# Side-chain replacements in a minibinder against a Citrobacter beta helix protein

The target is a right-handed beta helix domain-containing protein from Citrobacter.

Target sequence, which may be one domain of the protein: MAIKIIGGNISGNGGDGIYVGDGFDIEVIGTKITDNHRDGIHVANPDTNVSIQHIECFGNTRDGVHVAITMQDLVNAGLKENIPQEELDKAQKVIVENTNKPLIKIMSALKGIGFCRWITKGSELATITSLLIQLFTKN

Starting minibinder sequence: DYNFDDYNKPYIVIEPGLITVYGPSKGNNLSIILSAIKIARIVKNYDLSDEDDRKELAKAILDIFRAQGYKAKLLDISAEGGRPRIIIEIEV

Here is the predicted structure of the unmutated complex.
């Protein structure tokens, strides 16, 4: 069983925006998830497959998306597998130095270091940036 | 390349193995999404290829939303081309 969420707005909730504790696969496309008092999306089952595209996720008190982020998740989102560690380290530095800035500013900074060379399609930059922010900014 | 046809009300499409929630850009869609997750738990008790099961499930879904104070409308319950589906429109 899979659940697909297309568009819409999940904002200002006292808890999580989306909480999935079941083993349902979830796909979230084009959704705005902001200003929730816990996570934007919280997936509590490790067997759940998660696909996230073109979201806007900021201002949540805890994580924007709480799923264990791995290198495979970045590759599935369009990051090239052969990216050198040095280039990942440069991206990490950019993200850490621009913590709490708007996503578009972080994306522009990543473009400035040539990070888009390592992305299969430029349209994936927003998604990959959001995943990198979660990966590199520990709670 | 998603075409979210011009709509101002959320709607839910139930198909074998898949529930899709289309949300408008305005308002908070959380309760509708949480209801869709609850619906996903009961769908397994129905054979969507069976017309009587689709009708019974559609009534149960409408009751779930109406019990929360939503106006809910059944838009489609077809199985054309061997593709069963239930479409519910929700007015918030």
């Amino acid at each position: 069983m899979a659940i697909k969420i297309i568009g819409g707005n999940i904002s200002g909730n006292g808890g999580d925006g989306i909480y999935v504790g079941d083993g349902f696969d979830i796909e979230v496309i084009g959704t705005k998830i902001t200003d929730n008092h816990r996570d934007g999306i919280h997936v509590a089952n490790p067997d759940t497959n998660v696909s996230i595209q073109h979201i806007e996720c900021f201002g949540n008190t805890r994580d924007g998306v709480h799923v264990a982020i791995t290198m495979q998740d970045l590759v599935n989102a369009g990051l090239k597998e052969n990216i050198p560690q040095e280039e990942l380290d440069k991206a990490q530095k950019v993200i850490v130095e621009n913590t709490n800035k708007p996503l578009i500013k972080i994306m522009s900074a990543l473009k400035g270091i040539g990070f888009c060379r390592w992305i299969t399609k430029g349209s994936e930059l927003a998604t990959i940036t959001s995943l990198l922010i979660q990966l590199f900014t520990k709670n | 390349d998603y075409n979210f046809d011009d709509y101002n009300k959320p709607y839910i499409v139930i198909e074998p193995g898949l529930i899709t929630v289309y949300g408008p850009s305005k308002g908070n869609n959380l309760s509708i999404i949480l209801s869709a997750i609850k619906i996903a738990r009961i769908v397994k008790n129905y054979d969507l290829s069976d017309e009587d099961d689709r009708k019974e499930l559609a009534k149960a879904i409408l009751d779930i939303f109406r019990a929360q104070g939503y106006k809910a409308k059944l838009l489609d319950i077809s199985a054309e081309g061997g593709r069963p589906r239930i479409i519910i429109e929700i007015e918030v």

All structures here are computed rather than measured, so every effect on binding should be read as a prediction.

1. Phe4Tyr + Gly17Asp leaves the modelled interface essentially unchanged from the starting design, which remains the running best. Both replacements lie in binder loops. Tyrosine keeps the aromatic contact with target Ile6 and also reaches target Gly7, while Asp17 preserves the backbone hydrogen bond to target Ala2. Because that bond uses main-chain atoms, it can survive a change of side chain.

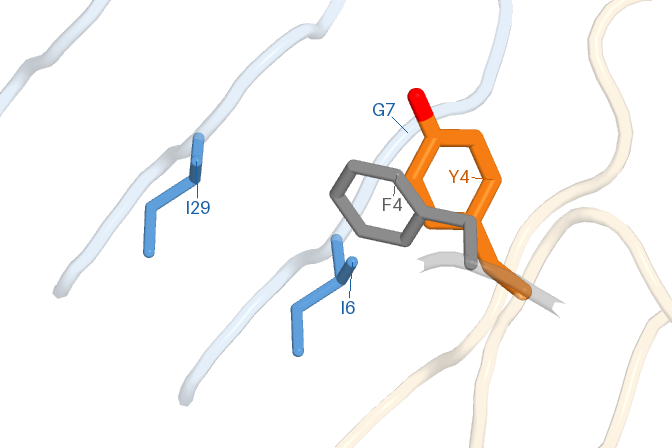
Phe4Tyr near target Ile6, Gly7 and Ile29, with the old side chain gray, the new one orange and target residues blue. Throughout, dashed lines are the polar contacts of just the one model drawn; the description keeps to bonds found in a majority of the models.

2. Leu30Tyr, in the binder's first helix, is expected neither to help nor to hurt, and is set aside. Like leucine, tyrosine rests against target Ile10 and Asn13, and its longer side chain extends to target Gly17. Binder Asn28 meanwhile loses its hydrogen bond to target Asn13, so the gain and the loss may cancel.

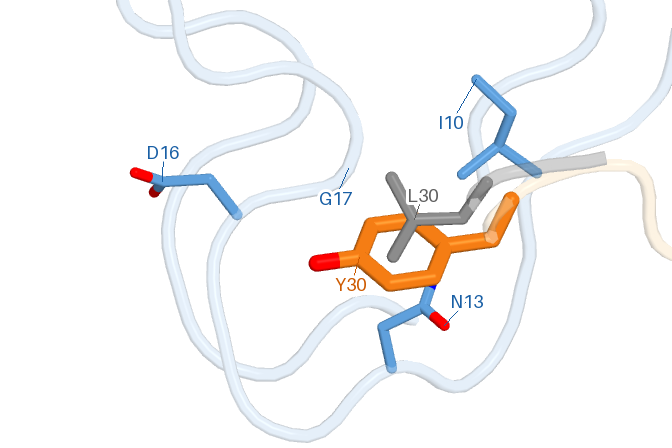
Leu30Tyr with target Ile10, Asn13, Asp16 and Gly17.

3. With Gly17Phe + Asn28Ala the modelled interface deteriorates, and both loop replacements are dropped. In the running best, binder Gly17 bonds to the backbone of target Ala2, and binder Asn28 hydrogen-bonds to target Asn13 and the backbone of target Ser11. The variant cannot be placed reliably on the target. Alanine lacks the amide for those bonds and phenylalanine may crowd its loop, but either could be responsible.

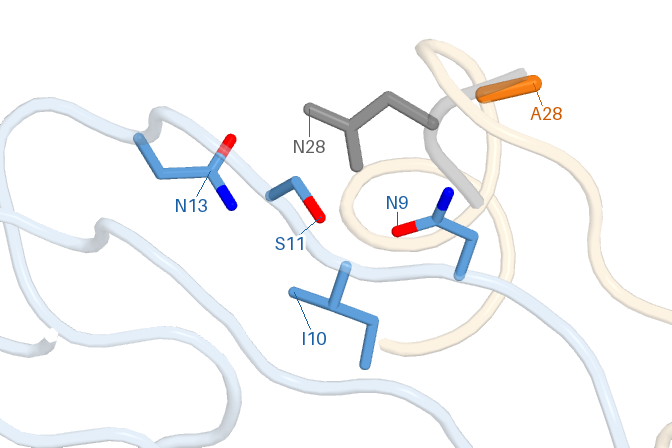
Asn28Ala, overlaid on the earlier design's pose, with target Asn9, Ile10, Ser11 and Asn13.

4. Arg85Lys makes no appreciable difference to the modelled interface and is not kept. Neither residue holds a lasting contact with the target from this binder loop, and both are positively charged, so the neutral result is unsurprising.

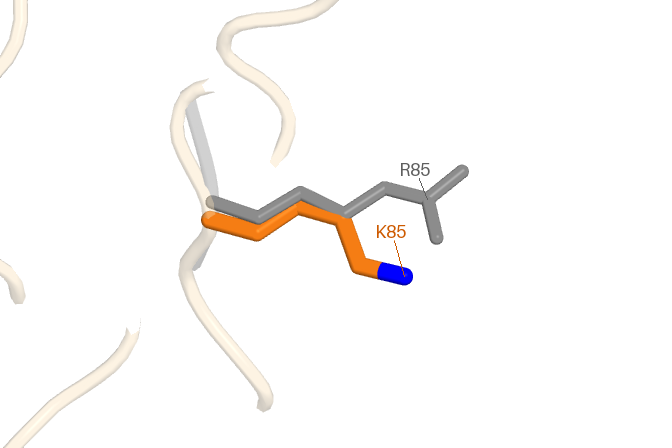
Arg85Lys, with no target residue near enough to be drawn.

5. Phe4Met + Leu18Arg is expected to hurt, and the starting design stands. Beforehand, binder Phe4 touches target Ile6, and Leu18, in the binder's second strand, touches target Ala2. Afterwards the binder's position is too uncertain for contacts to be assigned. A long, charged arginine may suit the small nonpolar alanine poorly, although the trial cannot separate this from the loss of the ring at position 4.

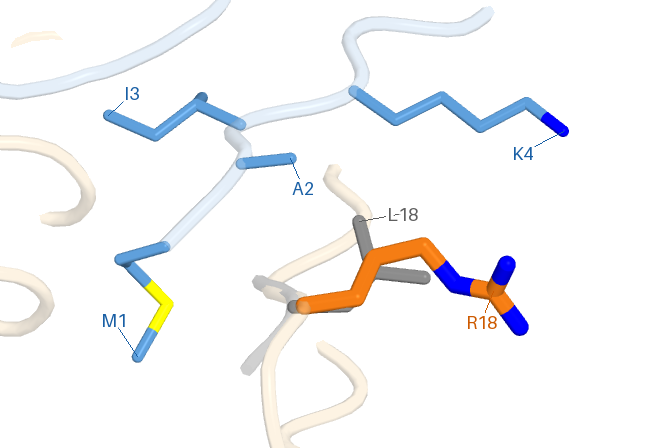
Leu18Arg beside target Met1, Ala2, Ile3 and Lys4.

6. When Gly17Ile is tried alone, the modelled interface deteriorates and the replacement is discarded. Glycine's backbone bond to target Ala2 can no longer be confirmed, since no dependable arrangement of the complex emerges. Aspartate is tolerated here in trial 1, so glycine is not indispensable. More plausibly, this binder loop accommodates bulky hydrophobic side chains badly, which would also fit the phenylalanine of trial 3.

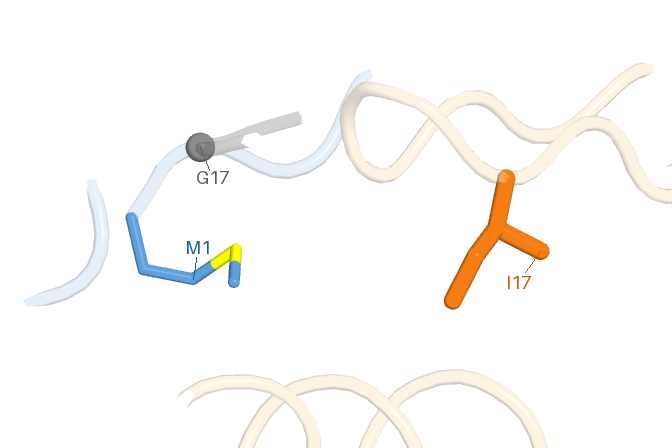
Gly17Ile, overlaid on the earlier design's pose, next to target Met1.

7. Leu18Ile has a neutral predicted effect and is not carried forward. Isoleucine maintains this strand position's contact with target Ala2 and adds one with target Lys4. Its branched, nonpolar side chain generally suits a beta strand, but the extra contact brings no evident benefit.

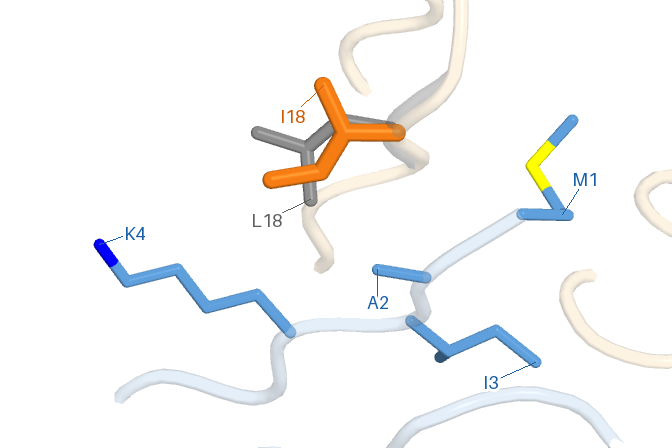
Leu18Ile alongside target Met1, Ala2, Ile3 and Lys4.

8. With Leu30Tyr + Ile37Phe the modelled interface improves, and this variant becomes the running best. In the binder's first helix, Ile37 reaches only target Ile3, whereas Phe37 meets target Ile3, Ile18, Val20 and Phe24. Tyr30 behaves as in trial 2, adding target Gly17 while binder Asn28 loses its bond to target Asn13. Since Leu30Tyr alone is neutral, the gain probably comes from Phe37, whose broad ring can cover a hydrophobic patch that isoleucine only borders.

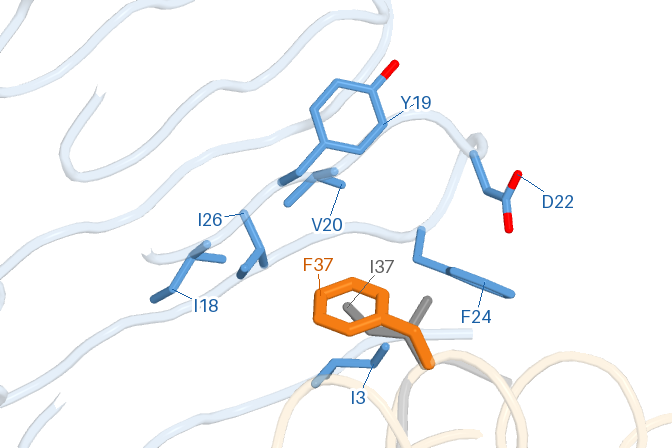
Ile37Phe among target residues including Ile3, Ile18, Val20 and Phe24.

9. Phe4Leu + Tyr22Phe yields a modelled interface on a par with the running best, so neither is retained. In the binder loop, leucine only grazes target Ile6 and Gly7, where phenylalanine sits against Ile6. In the second strand, Phe22 contacts target Ile6 just as tyrosine does. Neither the ring at position 4 nor the hydroxyl at position 22 appears essential.

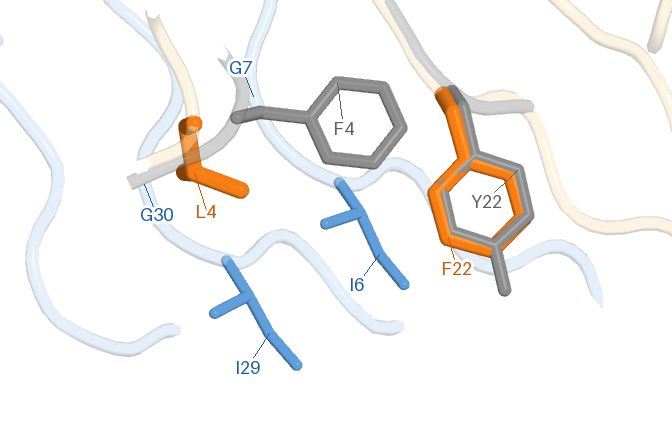
Phe4Leu + Tyr22Phe with target Ile6, Gly7, Ile29 and Gly30.

10. The combination Gly23Leu + Asn28Lys + Phe37Leu is expected to hurt and is not adopted. Binder loop residue Leu23 keeps glycine's backbone bonds to target Ile6 and Gly8 and adds packing against target Gly7 and Gly8. However, Lys28 gives up the hydrogen bond to target Ser11, Leu37 retains only target Ile3 from the hydrophobic patch, and binder Tyr30 loses target Ile10. Uncovering the patch is a likely cost in light of trial 8, though no single replacement is isolated.

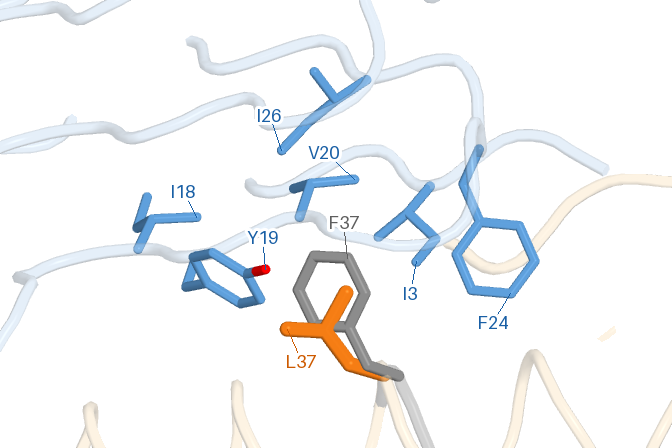
Phe37Leu among target residues including Ile3, Ile18, Val20 and Phe24.

11. Ile19Leu + Ile33Val is expected to help, and both enter the running best. Binder strand residue 19 keeps its backbone bonds to target Ala2 and Lys4, and helix residue 33 still contacts target Ile5 and Ile10. Elsewhere, binder Ala40 picks up a contact with target Met1, and binder Arg41 trades its salt bridge with target Asp22 for a hydrogen bond to that residue's backbone. The helix may settle differently, but the contacts do not clearly explain the gain.

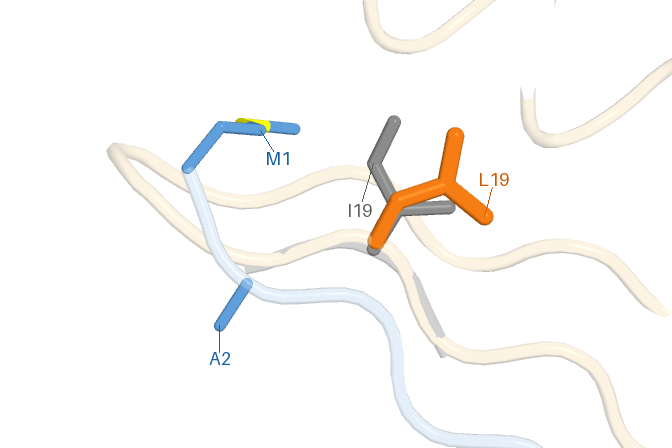
Ile19Leu near target Met1 and Ala2.

12. Under Gly23Leu + Asn29Ser the modelled interface improves, and the two loop replacements are carried forward. Leu23 lies against target Gly7 and Gly8, keeping the backbone bond to target Ile6 but losing that to Gly8. Ser29 preserves the main-chain pairing with target Asn9, without asparagine's additional bond to that backbone. Glycines leave exposed backbone that a leucine can cover, which may explain the benefit. Yet Leu23 also occurs in the unfavorable trial 10, and serine's share is unknown.

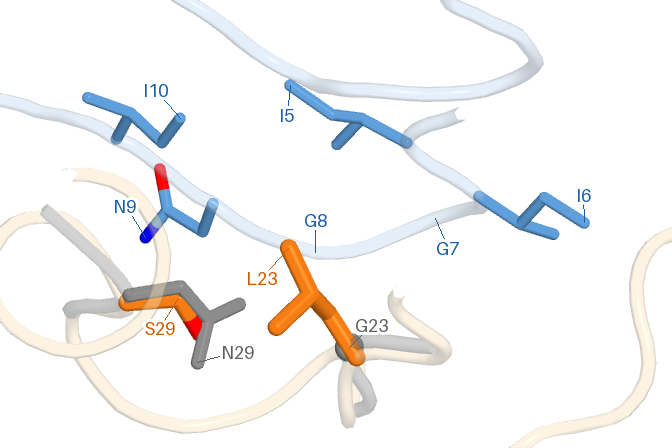
Gly23Leu + Asn29Ser along the target segment from Ile5 to Ile10.

13. Val21Ile leaves the modelled interface much as it is, and valine stays. Both residues form backbone hydrogen bonds from the binder's second strand to target Lys4 and Ile6, and the larger isoleucine also touches target Ile5. The strand pairing, which either branched residue supports, seems to matter more than the added carbon.

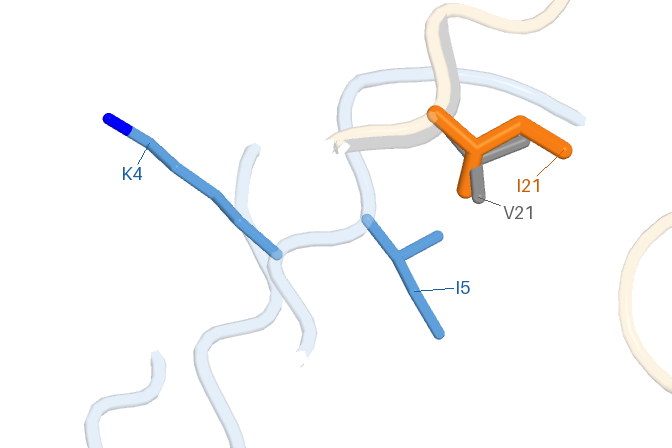
Val21Ile beside target Lys4 and Ile5.

14. Leu34Glu, in the binder's first helix, is expected to help and joins the running best. Neither side chain makes a persistent target contact. Nearby, binder Leu23 gains contact with target Ile5, and a backbone hydrogen bond to target Asn9 passes from binder Gly27 to Ser25. The effect appears indirect: glutamate may suit a solvent-facing helix position or let the adjoining loop shift, though the contacts establish neither explanation.

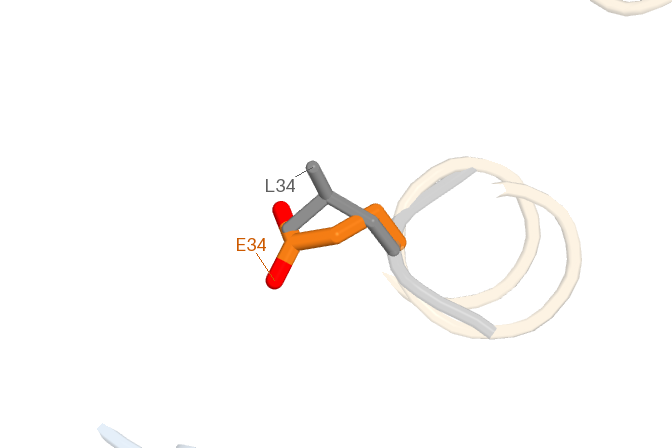
Leu34Glu, with no target residue close enough to appear.

15. With Asp5His + Tyr22Arg + Lys73Arg the modelled interface improves, and all three are kept. Only binder position 22 touches the target, where arginine takes over tyrosine's contact with Ile6, presumably through its nonpolar stem. Position 5, in a loop, and position 73, in the third strand, have no stable target partner before or after. Binder Tyr30 loses its contact with target Gly17. These changes do not account for the gain or show which replacement supplies it.

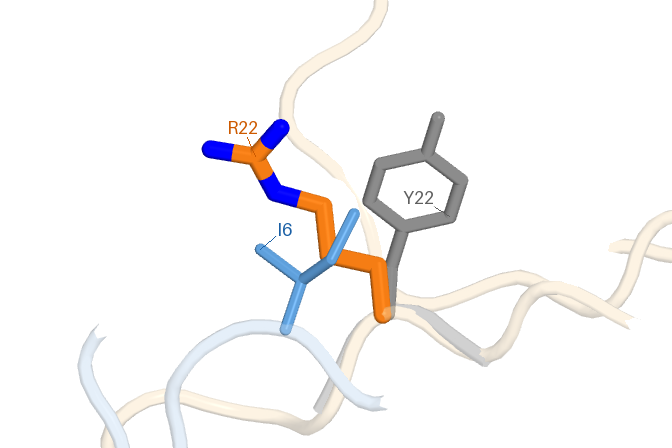
Tyr22Arg next to target Ile6.

16. Leu19Phe + Arg41Ala is expected to hurt severely, and the running best is unchanged. In that design, binder helix residue Arg41 again forms a salt bridge with target Asp22 and lies against target Phe24. Alanine cannot pair with the charge and scarcely reaches the ring. Phe19 keeps the backbone bonds to target Ala2 and Lys4, but neighboring binder Thr20 loses target Ile6. Both the missing arginine and a strand disturbed by the larger ring could contribute.

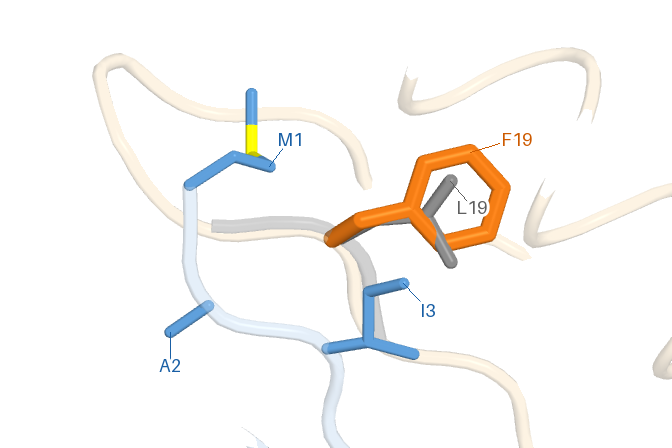
Leu19Phe with target Met1, Ala2 and Ile3.

17. After Leu18Phe + Ala40Ile the modelled interface deteriorates, and the pair is rejected. On the binder strand, Phe18 contacts target Ala2 as leucine does. On the helix, Ile40 adds target Met1 to alanine's contacts with target Ile3 and Phe24, and binder Leu19 also gains target Ile3. The added contacts do not explain the decline, although the extra bulk may strain an already close fit.

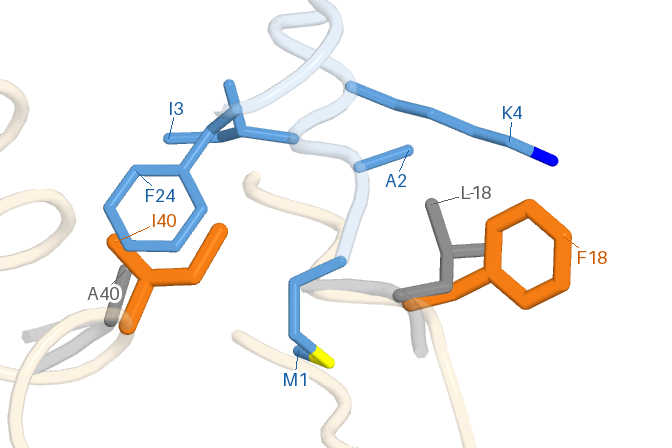
Leu18Phe + Ala40Ile with target Met1, Ala2, Ile3, Lys4 and Phe24.

The best design overall is the one from trial 15, carrying Asp5His + Ile19Leu + Tyr22Arg + Gly23Leu + Asn29Ser + Leu30Tyr + Ile33Val + Leu34Glu + Ile37Phe + Lys73Arg. Its interface is modelled with confidence and is predicted to be far better than that of the starting design.

Final minibinder sequence: DYNFHDYNKPYIVIEPGLLTVRLPSKGNSYSIVESAFKIARIVKNYDLSDEDDRKELAKAILDIFRAQGYKARLLDISAEGGRPRIIIEIEV

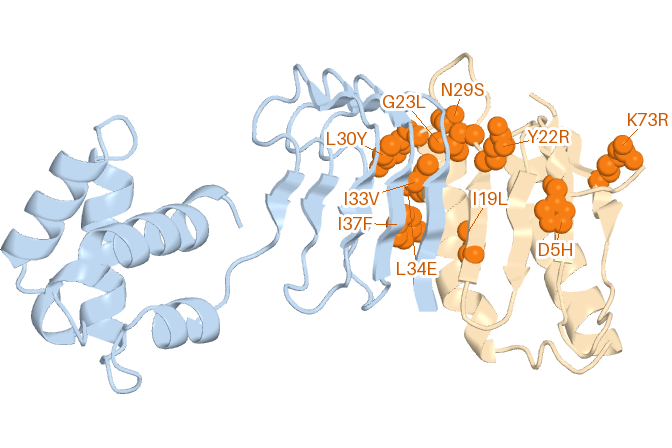
The whole final complex, with the target pale blue, the binder pale orange and side chains that differ from the start as orange spheres.

Against this target, the predictions favor a binder that pairs a strand with the target's first strand and lays a helix over the adjacent hydrophobic surface. Binder positions 17, 19, 21 and 23 supply backbone hydrogen bonds to target Ala2, Lys4 and Ile6, and binder Ser25, Asn28 and Ser29 extend the bonding to target Asn9 and Ser11. Medium-sized aliphatic side chains suit binder positions 18, 19, 21 and 23. Binder Thr20 rests on target Lys4 and Ile6, while position 22 can cover Ile6 with either a ring or an arginine.

On the binder helix, the best-supported preference is for phenylalanine at position 37, spanning target Ile3, Ile18, Val20 and Phe24. The favored design surrounds it with valine at 33, alanine at 40 and an arginine at 41 that pairs with target Asp22. Leucine and tyrosine both serve at position 30, against target Ile10 and Asn13. Positions without direct contact also deserve attention, as glutamate at binder position 34 shows.

The predictions disfavor a bulky hydrophobic residue at binder position 17. With less certainty, because the replacements occur in combination, they also argue against arginine at 18, aromatic rings at 18 or 19, a larger residue at 40, and the removal of Asn28, Phe37 or Arg41.